The target was the halobacterial output domain-containing protein from Halobacteria, possibly just one domain of it: MSMRVIDAIAAELDIDPLELDTPLFEVINPEALDRLFRDDVDCTVSFAYDDYEVTVSNDGTVTVDGSTYRP

The starting antibody Fv, numbered sequentially along each chain, was: VH: QVQLQQSGGGLVQPGGSMKIFCAASGFTSGYFPMDWVRQSPEKGLEWVAEIYRLTYSTETYYAESVKGRFTITRDDSKSRMSLQMNSLRAEDTGIYYCSGKKKGVKYWGQGTTVTVSS VL: DIQLTQTPLSLPVSLGDQASISCRSSQSLSSSNELKSIHWYLQKPGQSPKLLIYKLSKRVSGVPDRFSGSGSGTDFTLKISSVEAEDLGVYFCSQEVTDPTFGGGTKLEIK

Backbone model:
């Protein structure tokens, strides 16, 4: 899950994932995020990454400021 | 300056095949999403397909009306894409636009006309 | 899929009039990320669509402040406070909550 979040943010910003200025771990615990979405967990998590709103849904969909990145 | 330059298109018979192309410039990475959207008098603007890169994969998505017939691909430069259209039908006739997204803003190419008629 | 219904199909105006274009979604859109998935385009004759308003209400750089977007739930509106000749063309709303869909268009034209 955390890698999908990184990829979605990078795509939204038109930037290489390795060159993101703010590491994900400074915003949310990546291991906790991965554990929360491991199997059939019925949840949705929203958090801020810099000025962007990120939403992660139980089906693996990531939304970054209105842009949807499918599983 | 973001620019999307399209090429290809033309007249094709029902059941035929065609490939259309889009070259993007002014994007800073190969990870930005690219789309095809078509326009016809009967259906207006209709999303057709999307392609974007992840760290370890390339993802493709298709509208239900074109699944199994159309294939979106992106070349080695990651700024050029194509749409292979097989088993073409009259309802596939329209102007095909490519688009690319940069920081929430979607930029569109000039359009390429595809006419499916006997 | 989320269908978008635009009204009116044609909007005849005089230069300087206020214009209001409606976009209705088949599904209620209320969360912040859903609302940010609503966009407006202008297509002038012989041209491709150009993004005017994105993320519900943000003007693309270079778009005059006479354009404004708003809405929630099922009802979204593009307003033009004083129509100029360069504003003529066909306006489309769009959504990206699901696979992208577009409204049927509203032609802004001179009386």
């Amino acid at each position: 899950m955390s890698m999908r979040v990184i990829d979605a943010i990078a795509a939204e910003l038109d930037i290489d994932p390795l060159e993101l200025d703010t590491p994900l771990f400074e915003v949310i615990n990546p291991e906790a995020l991965d554990r929360l979405f491991r199997d059939d967990v019925d949840c949705t998590v929203s958090f801020a990454y810099d000025d962007y709103e990120v939403t992660v849904s139980n089906d693996g969909t990531v939304t970054v400021d209105g842009s949807t990145y499918r599983p | 300056q973001v620019q999307l330059q399209q090429s290809g298109g033309g007249l094709v018979q029902p059941g035929g095949s065609m490939k259309i192309f889009c070259a993007a410039s002014g994007f800073t990475s190969g990870y930005f999403p690219m789309d095809w959207v078509r326009q016809s008098p009967e259906k207006g603007l209709e999303w057709v397909a999307e392609i974007y890169r992840l760290t370890y994969s390339t993802e493709t998505y298709y509208a239900e009306s074109v699944k199994g017939r159309f294939t979106i691909t992106r070349d080695d430069s990651k700024s050029r894409m194509s749409l292979q259209m097989n088993s073409l039908r009259a309802e596939d006739t329209g102007i095909y636009y490519c688009s690319g997204k940069k920081k929430g803003v979607k930029y569109w190419g000039q359009g390429t006309t595809v006419t499916v008629s006997s | 899929d989320i269908q978008l219904t635009q009204t009116p199909l044609s909007l005849p105006v005089s230069l300087g009039d206020q214009a209001s274009i409606s976009c209705r979604s088949s599904q209620s859109l209320s969360s912040s990320n859903e609302l940010k998935s609503i966009h407006w385009y202008l297509q002038k004759p012989g041209q491709s669509p150009k993004l005017l308003i994105y993320k519900l209400s943000k003007r693309v750089s270079g778009v005059p402040d006479r354009f404004s977007g708003s809405g929630s739930g099922t009802d979204f509106t593009l307003k033009i406070s004083s129509v100029e000749a360069e504003d003529l063309g066909v306006y489309f709303c769009s959504q990206e909550v699901t696979d992208p869909t577009f409204g049927g268009g509203t032609k802004l034209e001179i009386k």

All structures and binding effects described here were computed, and none was measured.

## Variant 1

Heavy-chain L54R and K102R, together with light-chain S31T, were predicted to bind far better than the starting design and were carried forward.

In CDR-H2, L54 had rested against target D7. Arginine kept that contact and reached the backbone of target R70 with a hydrogen bond, although it also lay against the like-charged target R4. In CDR-H3, R102 added a salt bridge to target D14, which lysine had only touched. Light-chain position 31 made no steady contact before or after. Elsewhere, heavy-chain T55 and Y56 settled against target M3, while CDR-H1 lost some contacts with target D14 and I15. The arginines plausibly suited this acidic surface, but no single swap could be credited.

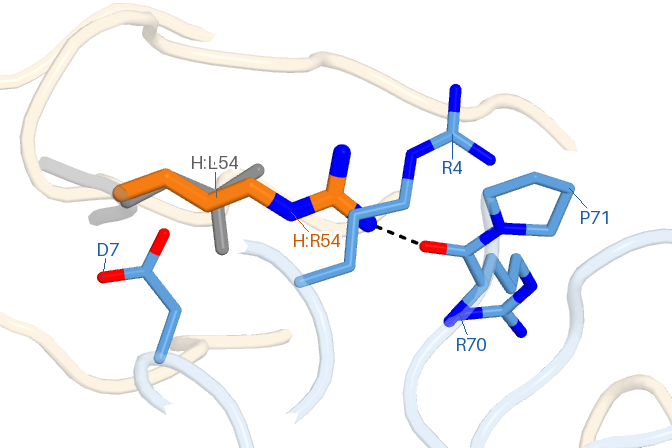
Heavy-chain L54R beside target R4, D7, R70 and P71, with the old side chain in gray, the new one in orange and target residues in blue. These views use one predicted model apiece and draw its polar contacts as dashes; the text counts only contacts that most of the models share.

## Variant 2

Light-chain L35N left predicted binding essentially unchanged and was not kept. Neither leucine nor asparagine at this CDR-L1 position engaged the target steadily, which probably explained the tolerance. A new hydrogen bond from light-chain K55 to the backbone of target D65 brought no evident benefit.

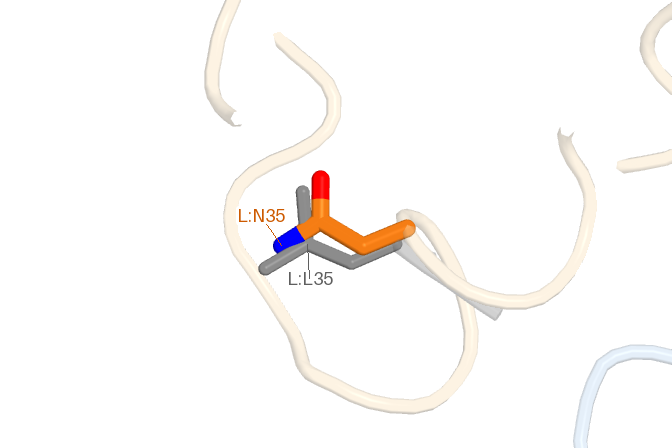
Light-chain L35N, with no target residue close enough to be drawn.

## Variant 3

With heavy-chain Y31F, computed binding stayed about level, and tyrosine was retained. Either ring lay against target D16 and P17, suggesting that this CDR-H1 contact did not need the tyrosine hydroxyl.

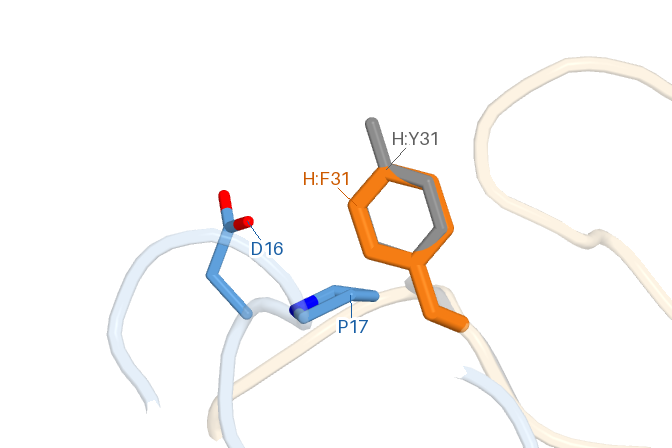
Heavy-chain Y31F beside target D16 and P17.

## Variant 4

Heavy-chain R102N was predicted to bind about as well as the best design so far, so arginine stayed. Its salt bridge and close contact with target D14 gave way to a hydrogen bond. A neutral donor apparently served this aspartate about as well as a positive charge.

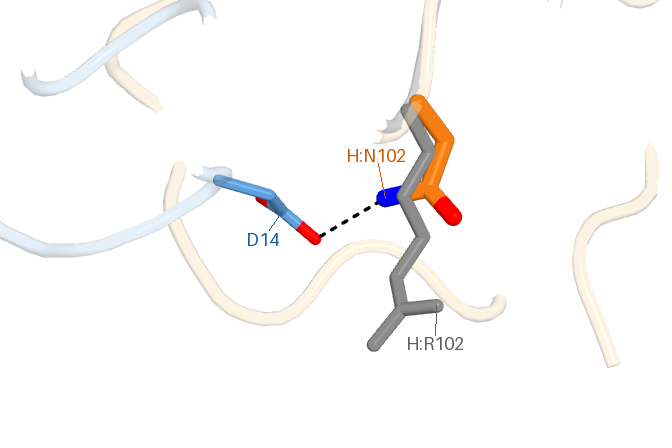
Heavy-chain R102N beside target D14.

## Variant 5

The heavy-chain swaps T28K, Y31P and R54V were predicted to destabilize the complex greatly and were discarded.

K28 still touched target D14 but lacked threonine's hydrogen bonds to it. P31 lay against target D7 and P17, leaving D16, and V54 kept target D7 but no longer reached R4 or the R70 backbone. Heavy-chain S29 also lost contacts with target D14 and I15. Proline restricts the backbone and may have distorted CDR-H1, though its effect was not isolated.

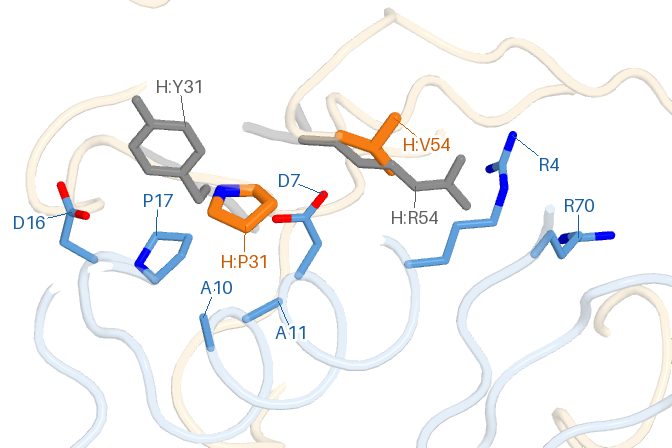
Heavy-chain Y31P and R54V with target residues including R4, D7, D16, P17 and R70.

## Variant 6

Heavy-chain Y52W improved predicted binding and joined the best design so far.

Tyrosine had touched target Y69 and hydrogen-bonded to the backbone of target D7. Tryptophan gave up that bond but spread across D7, A8 and A11 on the target helix while keeping Y69. Small alanine side chains leave room for a broad ring, so better nonpolar coverage was the likely cause. Hydrogen bonds also appeared from heavy-chain S29 to target D14 and from heavy-chain R54 to the target P71 backbone.

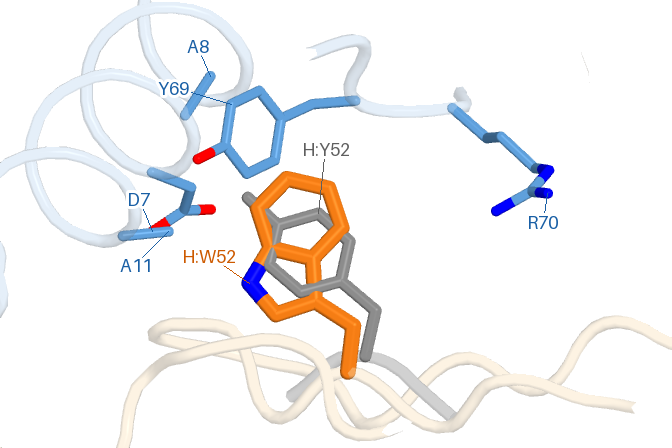
Heavy-chain Y52W beside target D7, A8, A11, Y69 and R70.

## Variant 7

Combining heavy-chain W52Y and T55S with light-chain N33S gave a variant that was inferior by the score and was dropped.

Tyrosine touched only target Y69, surrendering the helix. S55 preserved hydrogen bonding to target D7 but, lacking threonine's methyl group, lost target M3, P17 and L18. Light-chain N33 had engaged target E53, T55, T63, D65 and G66, whereas serine bonded only to E53 and T63. Every side chain shrank, and the lost coverage probably added up.

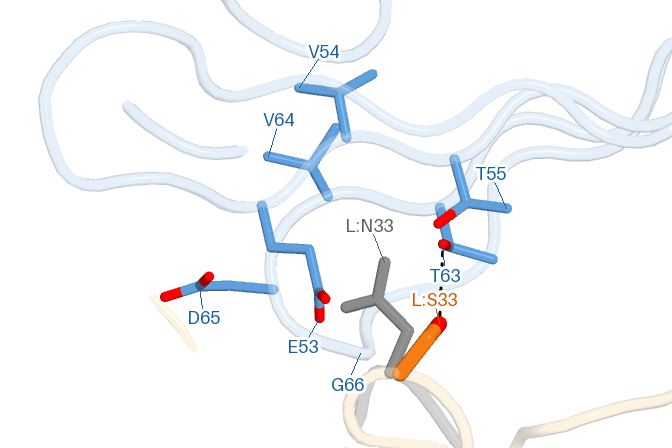
Light-chain N33S with target residues including E53, T55, T63, D65 and G66.

## Variant 8

With heavy-chain T28H plus light-chain K55H and E96L, computed binding went down, and none was kept.

In CDR-L2, K55 had formed salt bridges with target E12 and D65. Histidine, shorter and mostly neutral, only hydrogen-bonded to the D65 backbone. H28 lost the side-chain hydrogen bond to target D14, while L96 retained the backbone bond to target T68. Removing a positive charge between acidic residues was a plausible cause, but it was not tested alone.

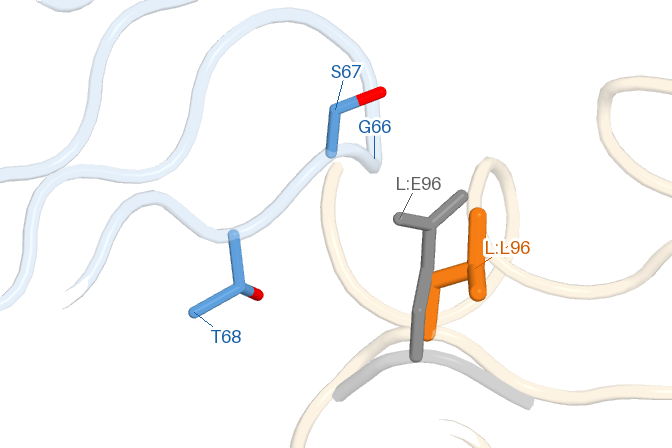
Light-chain E96L beside target G66, S67 and T68.

## Variant 9

Heavy-chain T28Y was about equal by the score, and threonine remained. Tyrosine lost the side-chain hydrogen bond to target D14 but kept the one made by its backbone, while heavy-chain F32 gained contact with target A11. The threonine hydroxyl therefore seemed dispensable.

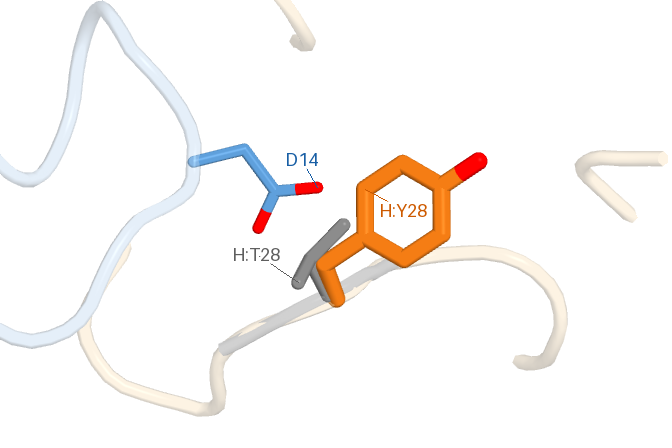
Heavy-chain T28Y beside target D14.

## Variant 10

Heavy-chain T28S, Y31S and Y56M together were predicted to bind worse and were set aside.

S28 kept its backbone bond to target D14 but not the side-chain bond. Where Y31 had covered target D16 and P17, serine merely grazed A11 and P17. M56 failed to hold tyrosine's contact with target M3. Loss of aromatic surface was a reasonable explanation, although each swap's share was unknown.

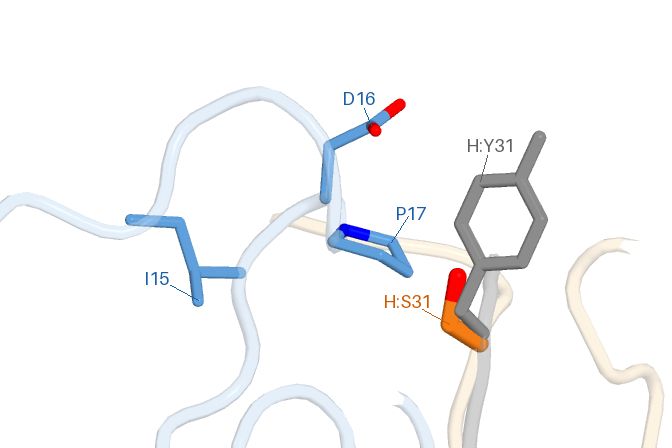
Heavy-chain Y31S beside target I15, D16 and P17.

## Variant 11

After the heavy-chain swaps S29A, E50Y and W52L, predicted binding was sharply reduced, so the best design so far stood.

A29 lacked the hydroxyl that had bonded to target D14. Y50 traded a salt bridge with target R70 for faint contact with T68 and Y69. L52 only brushed target A11 and Y69, where tryptophan had covered these along with D7 and A8. This fitted a need for a broad ring at position 52, though the other swaps may have contributed.

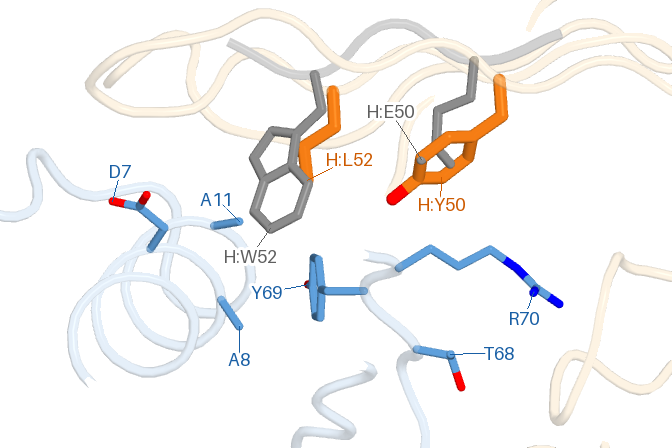
Heavy-chain W52L and E50Y beside target D7, A8, A11, T68, Y69 and R70.

## Variant 12

Heavy-chain T28N made little difference to computed binding and was not adopted. Asparagine touched target D14 and preserved the backbone bond to it, but the side-chain bonds from heavy-chain positions 28 and 29 disappeared. Those again looked expendable.

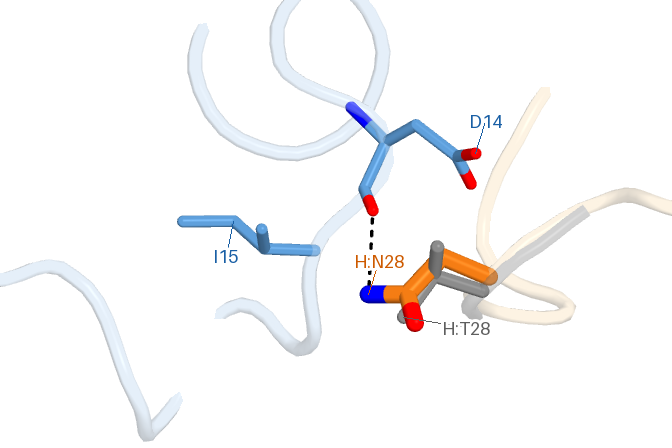
Heavy-chain T28N beside target D14 and I15.

## Variant 13

Heavy-chain K101N was predicted neither to stabilize nor to destabilize the complex appreciably, and lysine stayed. This CDR-H3 position exchanged a hydrogen bond to target S67 for bonds to target E12 and Y69, and its neighbors gained contacts too. Polar groups must shed water to pair up, which may explain why extra bonds gave no advantage.

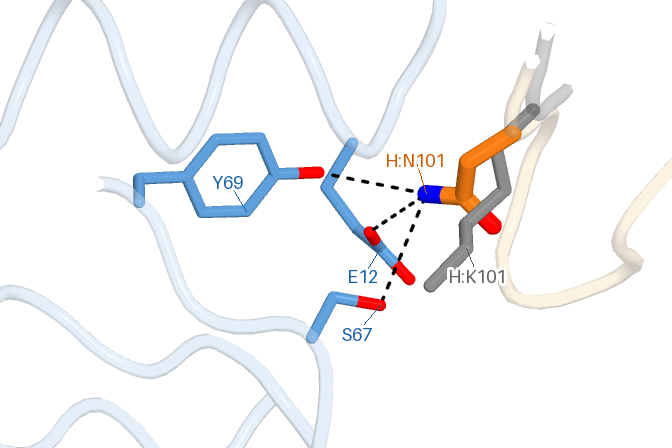
Heavy-chain K101N beside target E12, S67 and Y69.

## Variant 14

With heavy-chain S29T, predicted binding was about unchanged, and serine was retained. Threonine reproduced the hydrogen bonds to target D14 and the contact with target I15. Its added methyl group apparently neither clashed nor found a new partner.

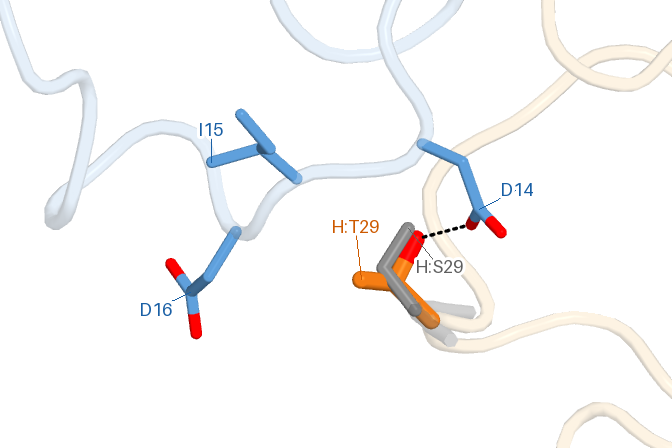
Heavy-chain S29T beside target D14, I15 and D16.

## Variant 15

Heavy-chain E50Q roughly matched the best design so far by the score and was not kept. Glutamine lost the salt bridge to target R70, and heavy-chain W47 lost touch with that residue too. The contacts did not explain why these losses cost so little.

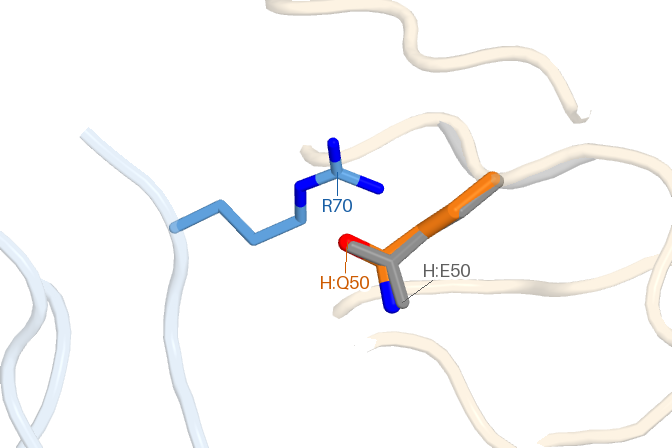
Heavy-chain E50Q beside target R70.

## Variant 16

Heavy-chain R54T and Y56R with light-chain N33Q left computed binding about where it was, and none was carried forward.

T54 still touched target D7 and lost the bonds to the R70 and P71 backbone, but it also removed the like charge near target R4. R56 kept contact with target M3 and added a salt bridge to D7. Light-chain Q33 preserved much of asparagine's network around target E53, T55, T63, D65 and G66. Gains and losses may have cancelled.

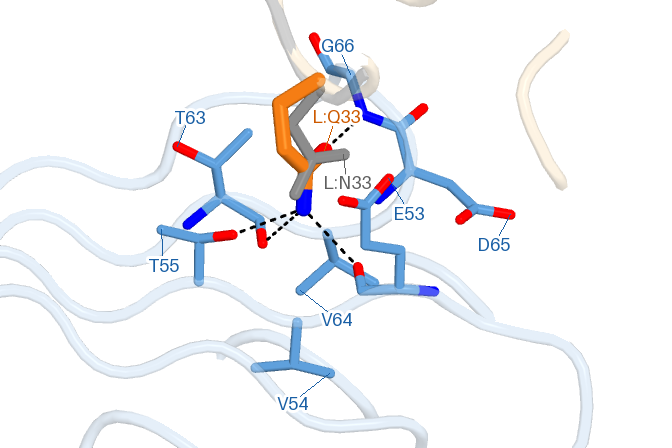
Light-chain N33Q with target residues including E53, T55, T63, D65 and G66.

## Variant 17

Heavy-chain T28K and P33W, combined with light-chain E96S, were predicted to bind far worse and were discarded.

K28 kept only the backbone bond to target D14, and W33 touched target Y69 as proline had. S96 retained its bond to target T68 and added one to the G66 backbone. Heavy-chain T55 lost its backbone bond to target D7. These modest changes did not explain so large a drop, though replacing a compact proline with tryptophan might have strained CDR-H1.

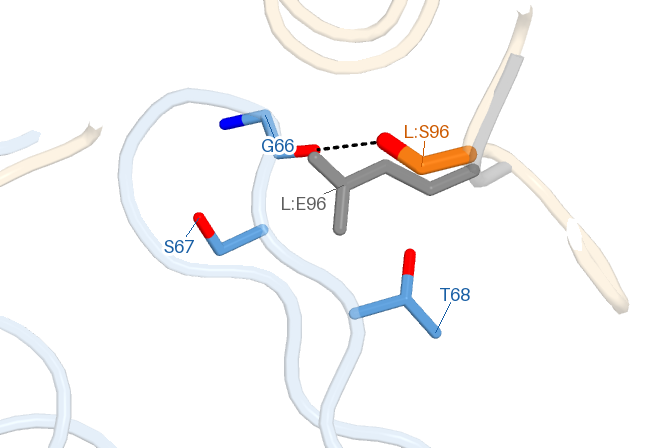
Light-chain E96S beside target G66, S67 and T68.

## Variant 18

With heavy-chain T28L and Y31I plus light-chain E96R, computed binding went down steeply, and the swaps were rejected.

L28 no longer held target D14, I31 kept target P17 but lost D16, and heavy-chain S29 let go of target D14 and I15. R96 still bonded to target T68 but brought a positive charge near target R70. Partial release of CDR-H1 and charge repulsion were both plausible causes.

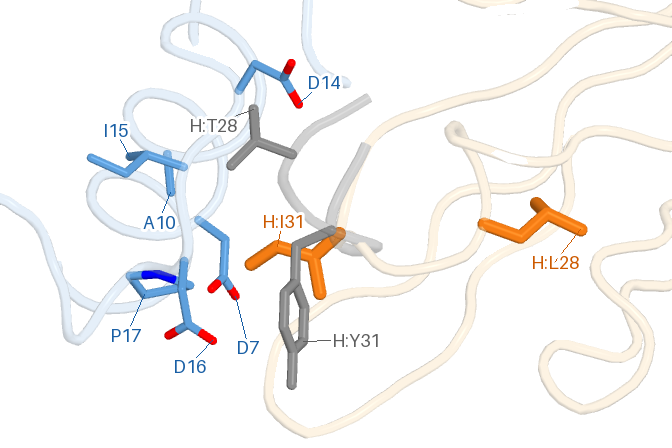
Heavy-chain Y31I and T28L with target residues including D14, I15, D16 and P17.

## The resulting design

Variant 6 was the best overall: VH: QVQLQQSGGGLVQPGGSMKIFCAASGFTSGYFPMDWVRQSPEKGLEWVAEIWRRTYSTETYYAESVKGRFTITRDDSKSRMSLQMNSLRAEDTGIYYCSGKRKGVKYWGQGTTVTVSS VL: DIQLTQTPLSLPVSLGDQASISCRSSQSLSTSNELKSIHWYLQKPGQSPKLLIYKLSKRVSGVPDRFSGSGSGTDFTLKISSVEAEDLGVYFCSQEVTDPTFGGGTKLEIK

It carried heavy-chain Y52W, L54R and K102R and light-chain S31T. It was predicted to bind far better than the start, with moderate confidence in the modelled interface.

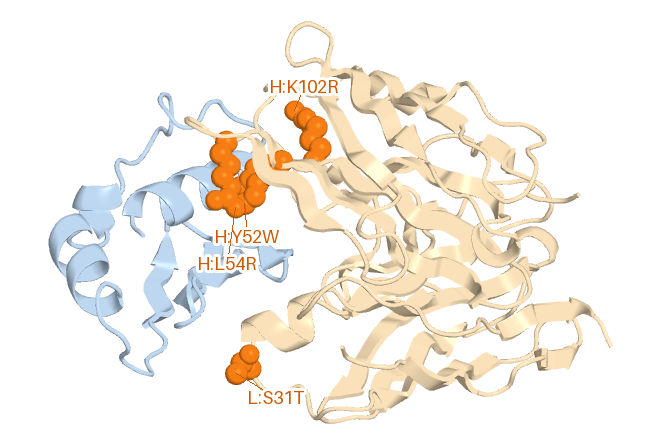
The whole final complex, with the target in pale blue, the binder in pale orange and side chains that differ from the start as orange spheres.

## What the predictions favored

The clearest preference was for tryptophan at heavy-chain 52, spanning target D7, A8, A11 and Y69. Arginines at heavy-chain 54 and 102 arrived with the largest predicted gain, yet neither seemed irreplaceable: asparagine served at 102, as did threonine at 54 in a variant that also placed arginine at 56.

Combined swaps suggested, less firmly, keeping an aromatic ring at heavy-chain 31 against target D16 and P17, proline at heavy-chain 33 against target Y69, and threonine at heavy-chain 55 by target D7. In the light chain, they favored an amide at 33 along the target strands and lysine at 55 between target E12 and D65. Heavy-chain 28 and 29 tolerated single swaps that preserved their backbone bonds to target D14, and the salt bridge from heavy-chain 50 appeared optional.

The predictions argued against combinations that shrank the contacting aromatic rings, loosened CDR-H1 from target D14, added bulk at heavy-chain 33, or put a positive charge at light-chain 96 beside target R70.